# Mutations in a nanobody directed at dodecin

The target was bacterial dodecin: MSVLKVVEIMGNSKESFEDAVNNIVKETSKTVRNIKSVYVKDMQVCVKNNQISEYRVNAKVTFGIDGE

Starting nanobody (numbered sequentially, not by an antibody scheme): QVQLQESGGGTVQPGGSLKLSCSAAPERLSSFKTVGWFRQAPGQEREFVAGILWDIGATYYADSVKGRFTISRDNAMNAVYLQMNSVKAEDTAVYYCAAIGSYILGLSESDVDYWGQGTQVTVSS

The predicted pose of the binder on its target:
């Protein structure tokens, strides 16, 4: 029996929403080995001086917990 | 009503080391999802330094401090630490502890729910 854990994590990028998702996976994988999926819940941008300054993704990261 | 208190600031020579700590009351730091450090040099905006996603344990850093600073947590001591190694003149700033109710990678000032009072770090020869 596999048990999955879901955590909600926001990620940011100065480049794109796709890069923001990649940053979530990259940084979370440093301490969580078994990422199964990333569900993008929300997308938004940060604005400074009426210009987009950052791309933000709020995501649910699903990973496996050993002890199946 | 949460109070964050930094300590460990002071004067250090270039190339030296310093360790900052932050604790919370009446709630513990473990009640937050992200805890981090910002800094503000005179005449500059407050900038992100390092963050840790508490229960997950993931750490992340501003490019300017990667390889030199290490953030860590100790739940038993109700503390988060910033180990500052190989310090440079550019590291001179007031350092602020920050606590956030969500897991966020890539903190900005506007994400922070609670700020500490700040502790001065001065790098001088």
């Amino acid at each position: 029996m596999s048990v999955l854990k879901v955590v909600e994590i926001m990620g940011n990028s100065k480049e794109s929403f796709e890069d923001a998702v990649n940053n979530i996976v990259k940084e979370t994988s440093k301490t969580v080995r078994n990422i199964k999926s990333v569900y993008v819940k929300d997308m938004q941008v940060c604005v400074k001086n009426n210009q987009i300054s950052e791309y933000r993704v709020n995501a649910k990261v699903t990973f496996g917990i050993d002890g199946e | 009503q949460v109070q964050l208190q930094e300590s460990g600031g002071g004067t250090v020579q270039p190339g030296g080391s310093l360790k900052l700590s932050c604790s919370a009351a009446p709630e513990r730091l473990s009640s937050f999802k992200t805890v981090g450090w910002f800094r503000q040099a005179p005449g500059q905006e407050r900038e992100f330094v390092a963050g840790i996603l508490w229960d997950i344990g993931a750490t992340y850093y501003a490019d300017s401090v990667k390889g030199r600073f290490t953030i860590s947590r100790d739940n038993a001591m109700n503390a988060v630490y910033l180990q500052m190694n190989s310090v440079k003149a550019e590291d001179t700033a007031v350092y602020y502890c920050a606590a956030i109710g969500s897991y966020i990678l890539g903190l900005s000032e506007s994400d922070v729910d609670y700020w500490g009072q700040g502790t001065q770090v001065t790098v001088s020869s």

All structures and binding effects here were computed estimates and would require experimental confirmation.

## Design 1

Carrying p.Tyr60Trp, the nanobody was predicted to bind less strongly than the starting design, which remained the reference (the best design so far). In CDR2, Tyr60 had only grazed the target's helical Glu27, and with tryptophan the complex could not be modelled reliably. The larger ring may have fitted poorly, but so marginal a contact explained little.

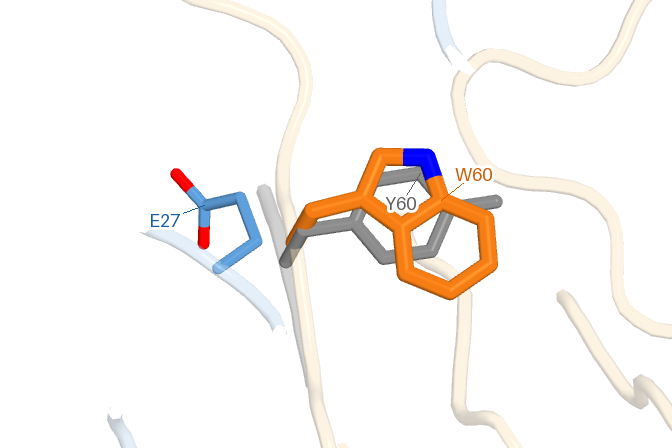
The p.Tyr60Trp site near target Glu27, with the old side chain gray, the new one orange and target residues blue. These views use one predicted model apiece and draw its polar contacts as dashes; the discussion ignores those that don't recur across predictions.

## Design 2

For p.Asp55Glu + p.Tyr103Met + p.Leu105Phe, the computed binding verdict was highly favorable, and this design became the reference. In CDR2, Asp55 had lacked a stable partner, whereas the longer glutamate reached target Lys5 and formed a salt bridge. In CDR3, Met103 extended the tyrosine's contact with target Ile9 to Val7 and Glu8. Phe105 added target Thr28 to the leucine's contacts with Ile9 and Glu27. Both CDR3 positions kept their backbone hydrogen bonds to the target's strand.

The salt bridge from framework Glu45 to target Lys48 was lost, as was the contact of binder Ile56 with target Ile9. Fuller coverage of strand and helix plausibly outweighed these losses, although no single mutation could be credited.

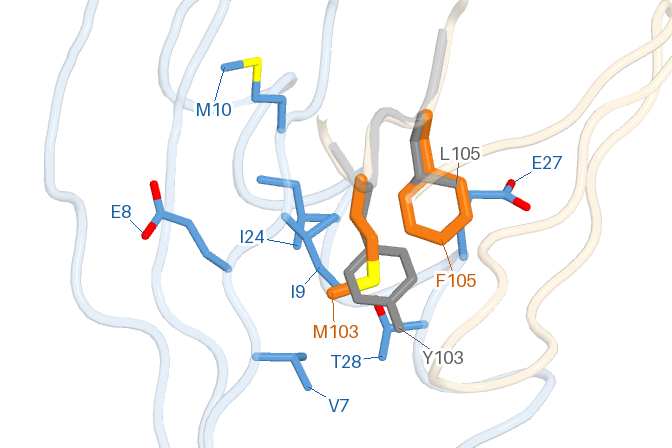
The p.Tyr103Met + p.Leu105Phe sites with target Val7, Glu8, Ile9, Met10, Ile24, Glu27 and Thr28.

## Design 3

By prediction, p.Ser102Val made the nanobody a tighter binder than the reference, and it was carried forward. Ser102 in CDR3 had scarcely reached target Met10, while valine settled against it. Replacing a small polar group with a branched hydrocarbon probably buried more of the greasy methionine side chain.

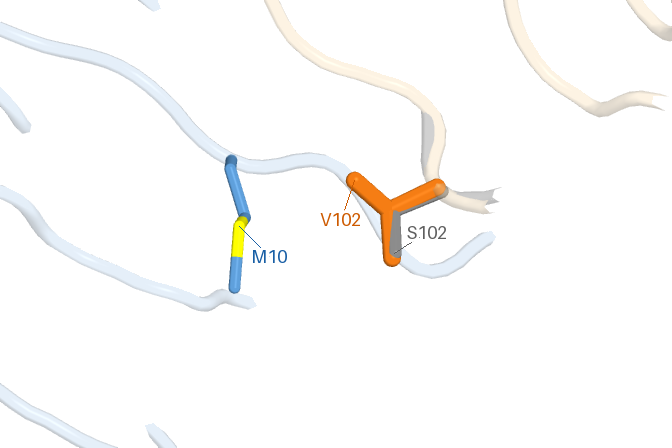
The p.Ser102Val site with target Met10.

## Design 4

The predicted effect of p.Ile104Gln was weaker binding, so the reference stood. Like isoleucine, glutamine at this CDR3 position lay against target Met10, but the neighboring Phe105 lost its backbone hydrogen bond to target Asn12. A flexible, polar side chain may have suited the methionine less well and supported the loop less firmly.

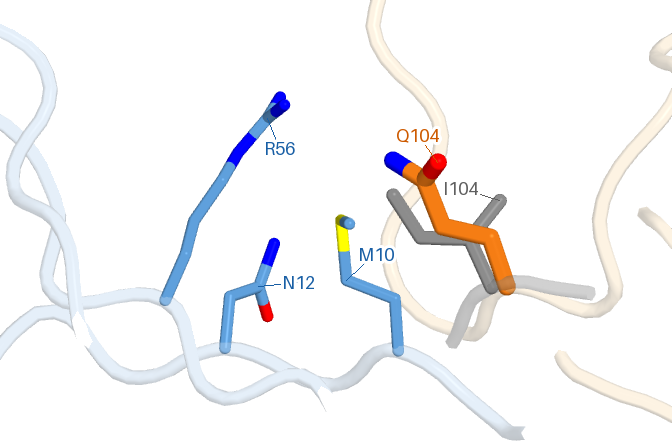
The p.Ile104Gln site with target Met10, Asn12 and Arg56.

## Design 5

With p.Leu53His + p.Glu55Asp + p.Ile104Val, the modelled association deteriorated sharply, and the reference was kept. Binder Leu53 in CDR2 had rested on target Ile9, Glu55 had paired with target Lys5, and Ile104 had covered target Met10. The variant yielded no dependable binding arrangement. One nonpolar contact residue had become polar and the other two residues had been shortened, so any or all could have been responsible.

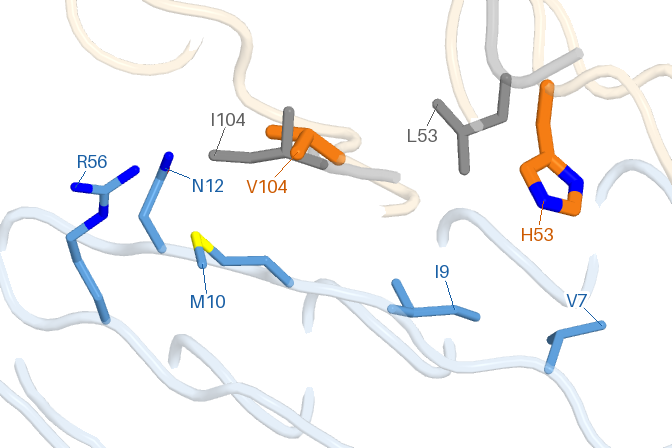
The p.Leu53His + p.Ile104Val sites with target Val7, Ile9, Met10, Asn12 and Arg56.

## Design 6

After p.Thr59Asn + p.Phe105Asp + p.Asp111Ser, the nanobody was expected to bind far less strongly, and the mutations were discarded. Thr59 in CDR2 had only brushed target Glu27, but Phe105 had spanned the target's strand and helix, and Asp111 in CDR3 had formed a salt bridge with target Arg56. The variant could not be placed with confidence. Losing the ring and losing the charge pair were both plausible causes, which this design could not separate.

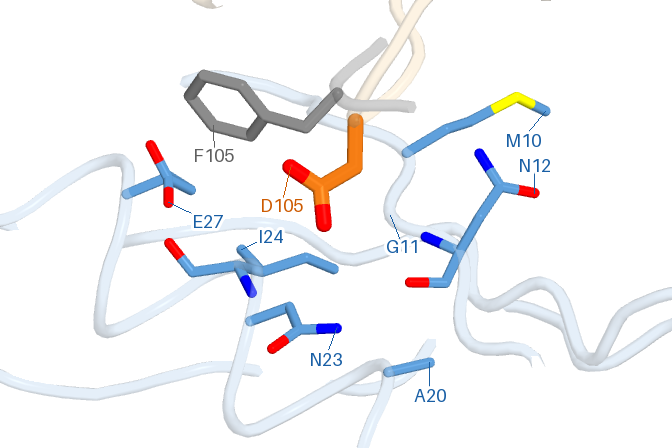
The p.Phe105Asp site, with the variant laid onto the earlier design's pose, among target Met10, Gly11, Asn12, Ala20, Asn23, Ile24 and Glu27.

## Design 7

For p.Ile104Leu, the predicted binding verdict was unfavorable, leaving the reference unchanged. Leucine kept the isoleucine's contact with target Met10 and also reached target Arg56, so the contacts alone did not explain the decline. Since both glutamine and leucine fell short, hydrophobicity was apparently not enough. Isoleucine's branching next to the backbone may have helped the loop hold an extended shape.

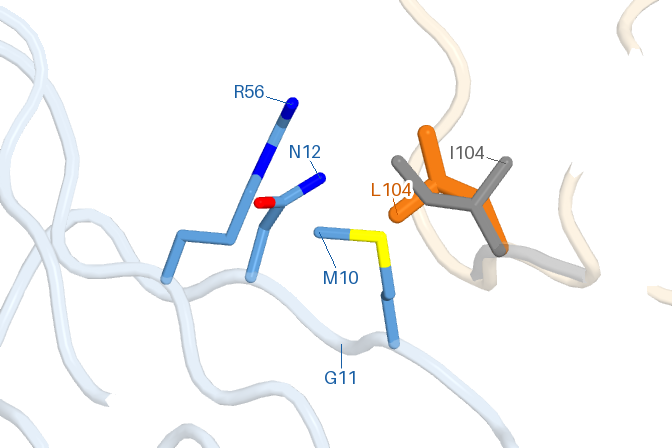
The p.Ile104Leu site with target Met10, Gly11, Asn12 and Arg56.

## Design 8

In the prediction, p.Met103Ala left the nanobody neither appreciably tighter nor looser, and the reference retained methionine. Alanine gave up the contact with target Val7 but still touched Ile9 and kept the backbone-to-backbone hydrogen bond with Met10. This suggested that position 103 contributed mainly through its backbone, with little need for a long side chain.

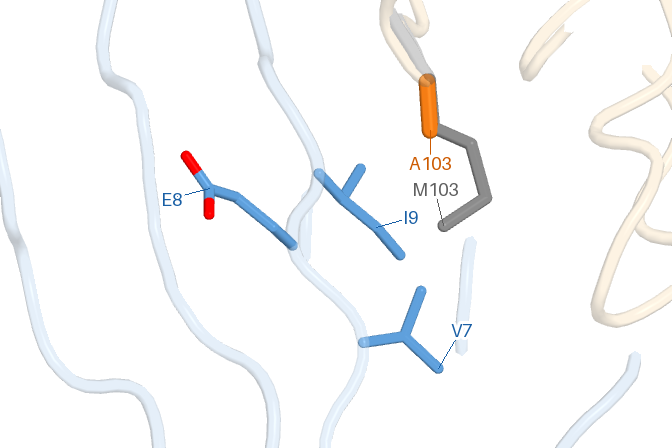
The p.Met103Ala site with target Val7, Glu8 and Ile9.

## Design 9

The computed effect of p.Phe105Asp alone was much weaker binding, and the reference stood. Phenylalanine had lain against target Ile9, Glu27 and Thr28, with its backbone bonded to Met10 and Asn12. With aspartate, no credible complex emerged. A short, charged side chain would have left nonpolar surface uncovered and brought a negative charge near target Glu27. This mutation could by itself have accounted for the outcome of design 6.

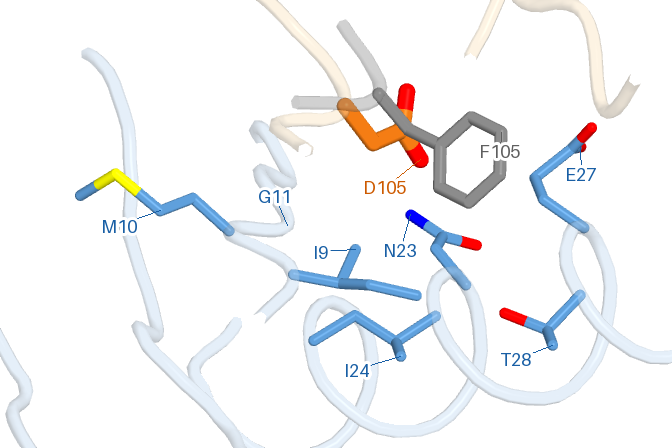
The p.Phe105Asp site with target Ile9, Met10, Gly11, Asn23, Ile24, Glu27 and Thr28.

## Design 10

With p.Ile104Arg + p.Gly106Arg + p.Asp111Asn, the predicted association worsened greatly, and none of the mutations was kept. In the reference, Ile104 had covered target Met10, the backbone of Gly106 had bonded to target Asn12, and Asp111 had paired with target Arg56. The variant's position on the target was unresolved. Two bulky cations and a neutralized acid may have crowded CDR3 and repelled Arg56, though their separate shares were unknown.

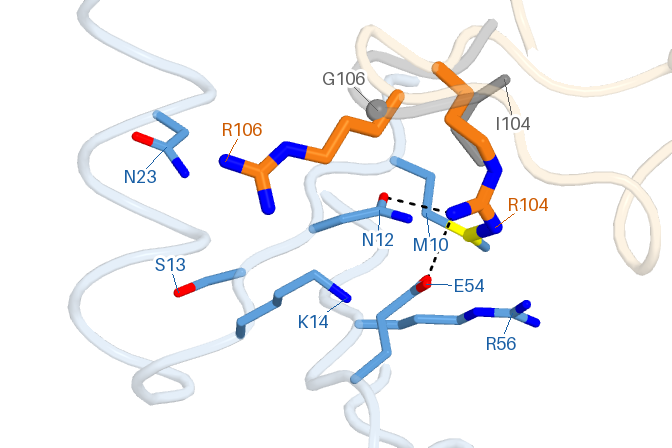
The p.Ile104Arg + p.Gly106Arg sites with target Met10, Asn12, Ser13, Lys14, Asn23, Glu54 and Arg56.

## Design 11

Bearing p.Ala58Tyr, the nanobody was predicted to bind much less strongly, so the reference was retained. Ala58 in CDR2 had made only a glancing contact with the target's helical Thr31, and tyrosine gave no trustworthy model of the complex. A lack of room for the ring beside the helix was a possible reason, although no clash was established.

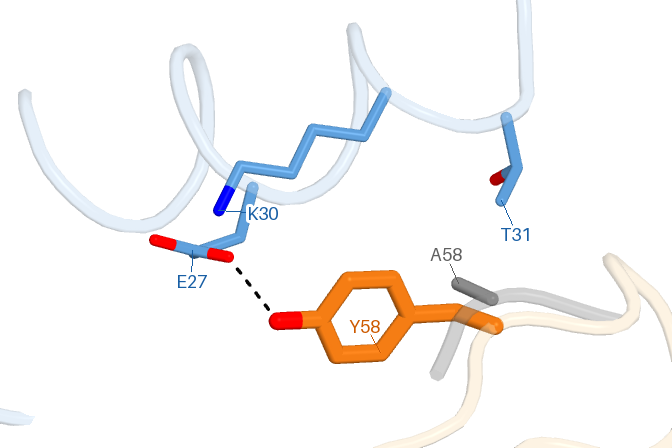
The p.Ala58Tyr site with target Glu27, Lys30 and Thr31.

## Design 12

For p.Phe105Tyr, the modelled binding verdict was favorable, and this design became the reference. Tyrosine preserved the phenylalanine's contacts with target Ile9, Glu27 and Thr28, along with the backbone bonds to Met10 and Asn12. It also reached target Ile24 and formed hydrogen bonds with both the side chain and the backbone of Thr28. The site appeared to suit a ring that covered nonpolar surface and ended in a hydroxyl with polar partners in reach, a combination that aspartate could not offer.

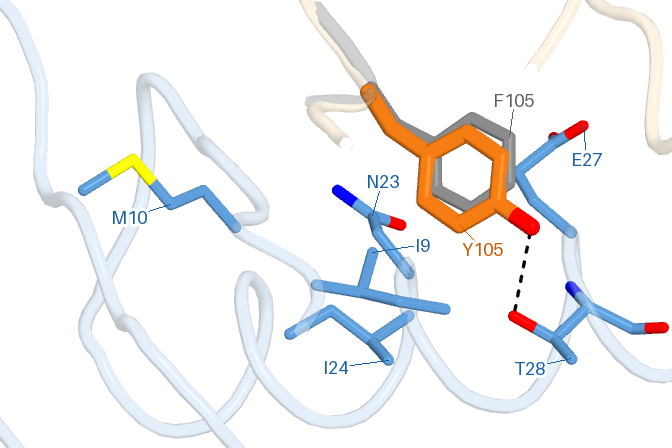
The p.Phe105Tyr site with target Ile9, Met10, Asn23, Ile24, Glu27 and Thr28.

## Design 13

By computation, p.Ile104Thr + p.Ser110Asp + p.Asp111Leu made the nanobody a looser binder, and the reference was unchanged. Thr104 still touched target Met10 and added a hydrogen bond to its backbone. Position 110 in CDR3, previously without a lasting contact, took over the salt bridge to target Arg56, while Leu111 lay against Met10 and Arg56. Binder Ser108 also gained a hydrogen bond to Arg56.

However, Tyr105 and Gly106 both lost their backbone bonds to target Asn12. The new contacts apparently failed to compensate, although the decline could not be assigned to one mutation.

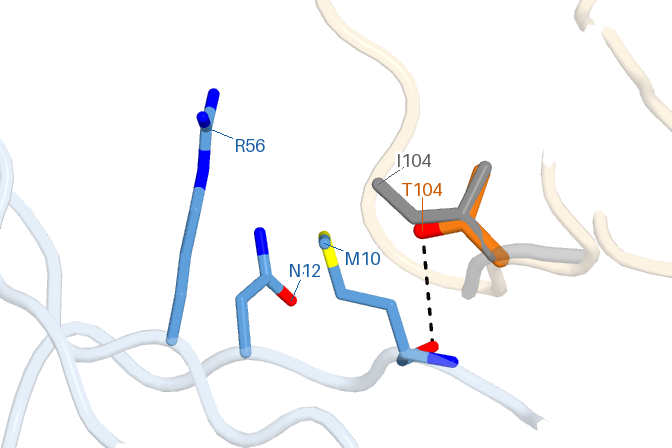
The p.Ile104Thr site with target Met10, Asn12 and Arg56.

## Design 14

The expected effect of p.Gly101Asp was binding of about the same strength, and the reference kept glycine. Neither residue at this CDR3 position engaged the target consistently. The added charge presumably lay too far from any target partner to matter.

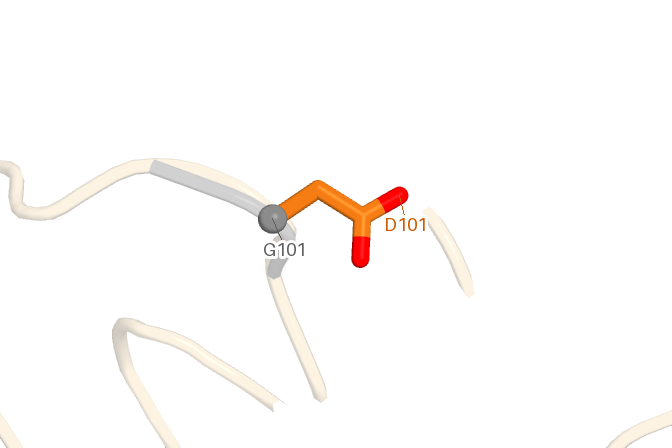
The p.Gly101Asp site, with no target residue close enough to be drawn.

## Design 15

With p.Gly106Arg, the computed association deteriorated, and the mutation was not adopted. Arginine lay against target Asn12 and formed a salt bridge with target Glu54, while binder Tyr60 gained contact with target Glu27. Yet the backbone hydrogen bond that glycine had made to Asn12 disappeared. Glycine's compactness and conformational freedom may have permitted a close backbone approach worth more than the added charge pair.

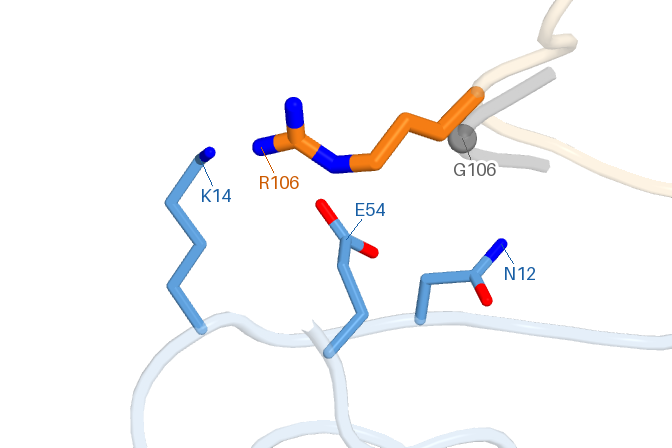
The p.Gly106Arg site with target Asn12, Lys14 and Glu54.

## Design 16

Given p.Ile104Thr + p.Gly106Arg + p.Asp111Leu, the nanobody was predicted to bind far less strongly, and the reference stood. Thr104 again touched target Met10 and bonded to its backbone. Arg106 rested on target Asn12 without the glycine's hydrogen bond, and Leu111 touched Met10 with no replacement for the salt bridge to target Arg56.

Binder Ala58 gained contact with target Thr31, but Leu53 lost target Ile9, and Tyr105 lost both its contact with Ile24 and its backbone bond to Met10. Together, the mutations seemed to have unseated the loop from the target's strand.

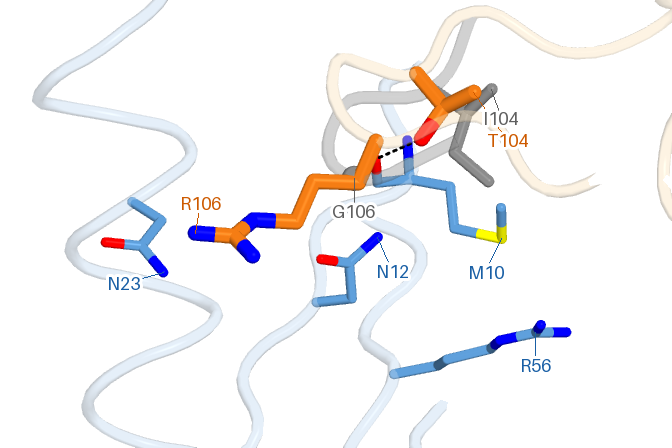
The p.Ile104Thr + p.Gly106Arg sites with target Met10, Asn12, Asn23 and Arg56.

## The final design and the target's preferences

Design 12 was the best overall. It differed from the start by p.Asp55Glu + p.Ser102Val + p.Tyr103Met + p.Leu105Tyr and was predicted to bind far more strongly, although its modelled interface was only moderately certain.

Final sequence: QVQLQESGGGTVQPGGSLKLSCSAAPERLSSFKTVGWFRQAPGQEREFVAGILWEIGATYYADSVKGRFTISRDNAMNAVYLQMNSVKAEDTAVYYCAAIGVMIYGLSESDVDYWGQGTQVTVSS

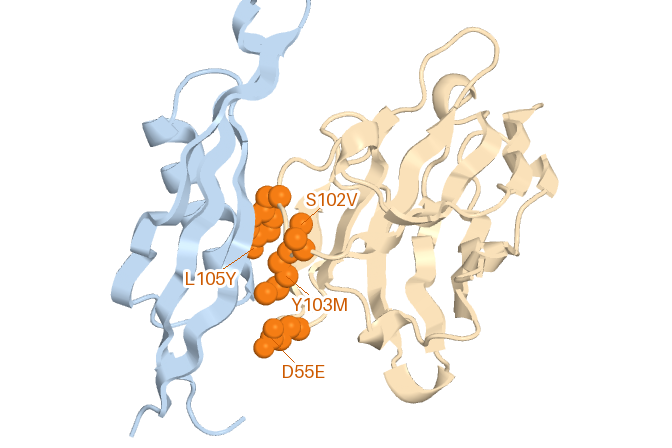
The whole final complex, with dodecin pale blue, the nanobody pale orange and side chains that differ from the start shown as orange spheres.

The predictions favored a CDR3 whose backbone ran along dodecin's strand, bonding to target Met10 through positions 103 and 105 and to Asn12 through 105 and 106. Tyrosine was preferred at 105, where it bridged target Ile9 and the helix at Ile24, Glu27 and Thr28. Valine at 102 and isoleucine at 104 suited target Met10, glycine suited 106, and 103 tolerated either methionine or alanine. Around this core, the favored design placed Leu53 on target Ile9 and the acidic Glu55 and Asp111 opposite target Lys5 and Arg56, although these three were never tested singly.

The predictions disfavored aspartate at 105, bulkier aromatic residues at 58 and 60, glutamine or even leucine at 104, and new side-chain contacts gained at the expense of the backbone hydrogen bonds to the target's strand.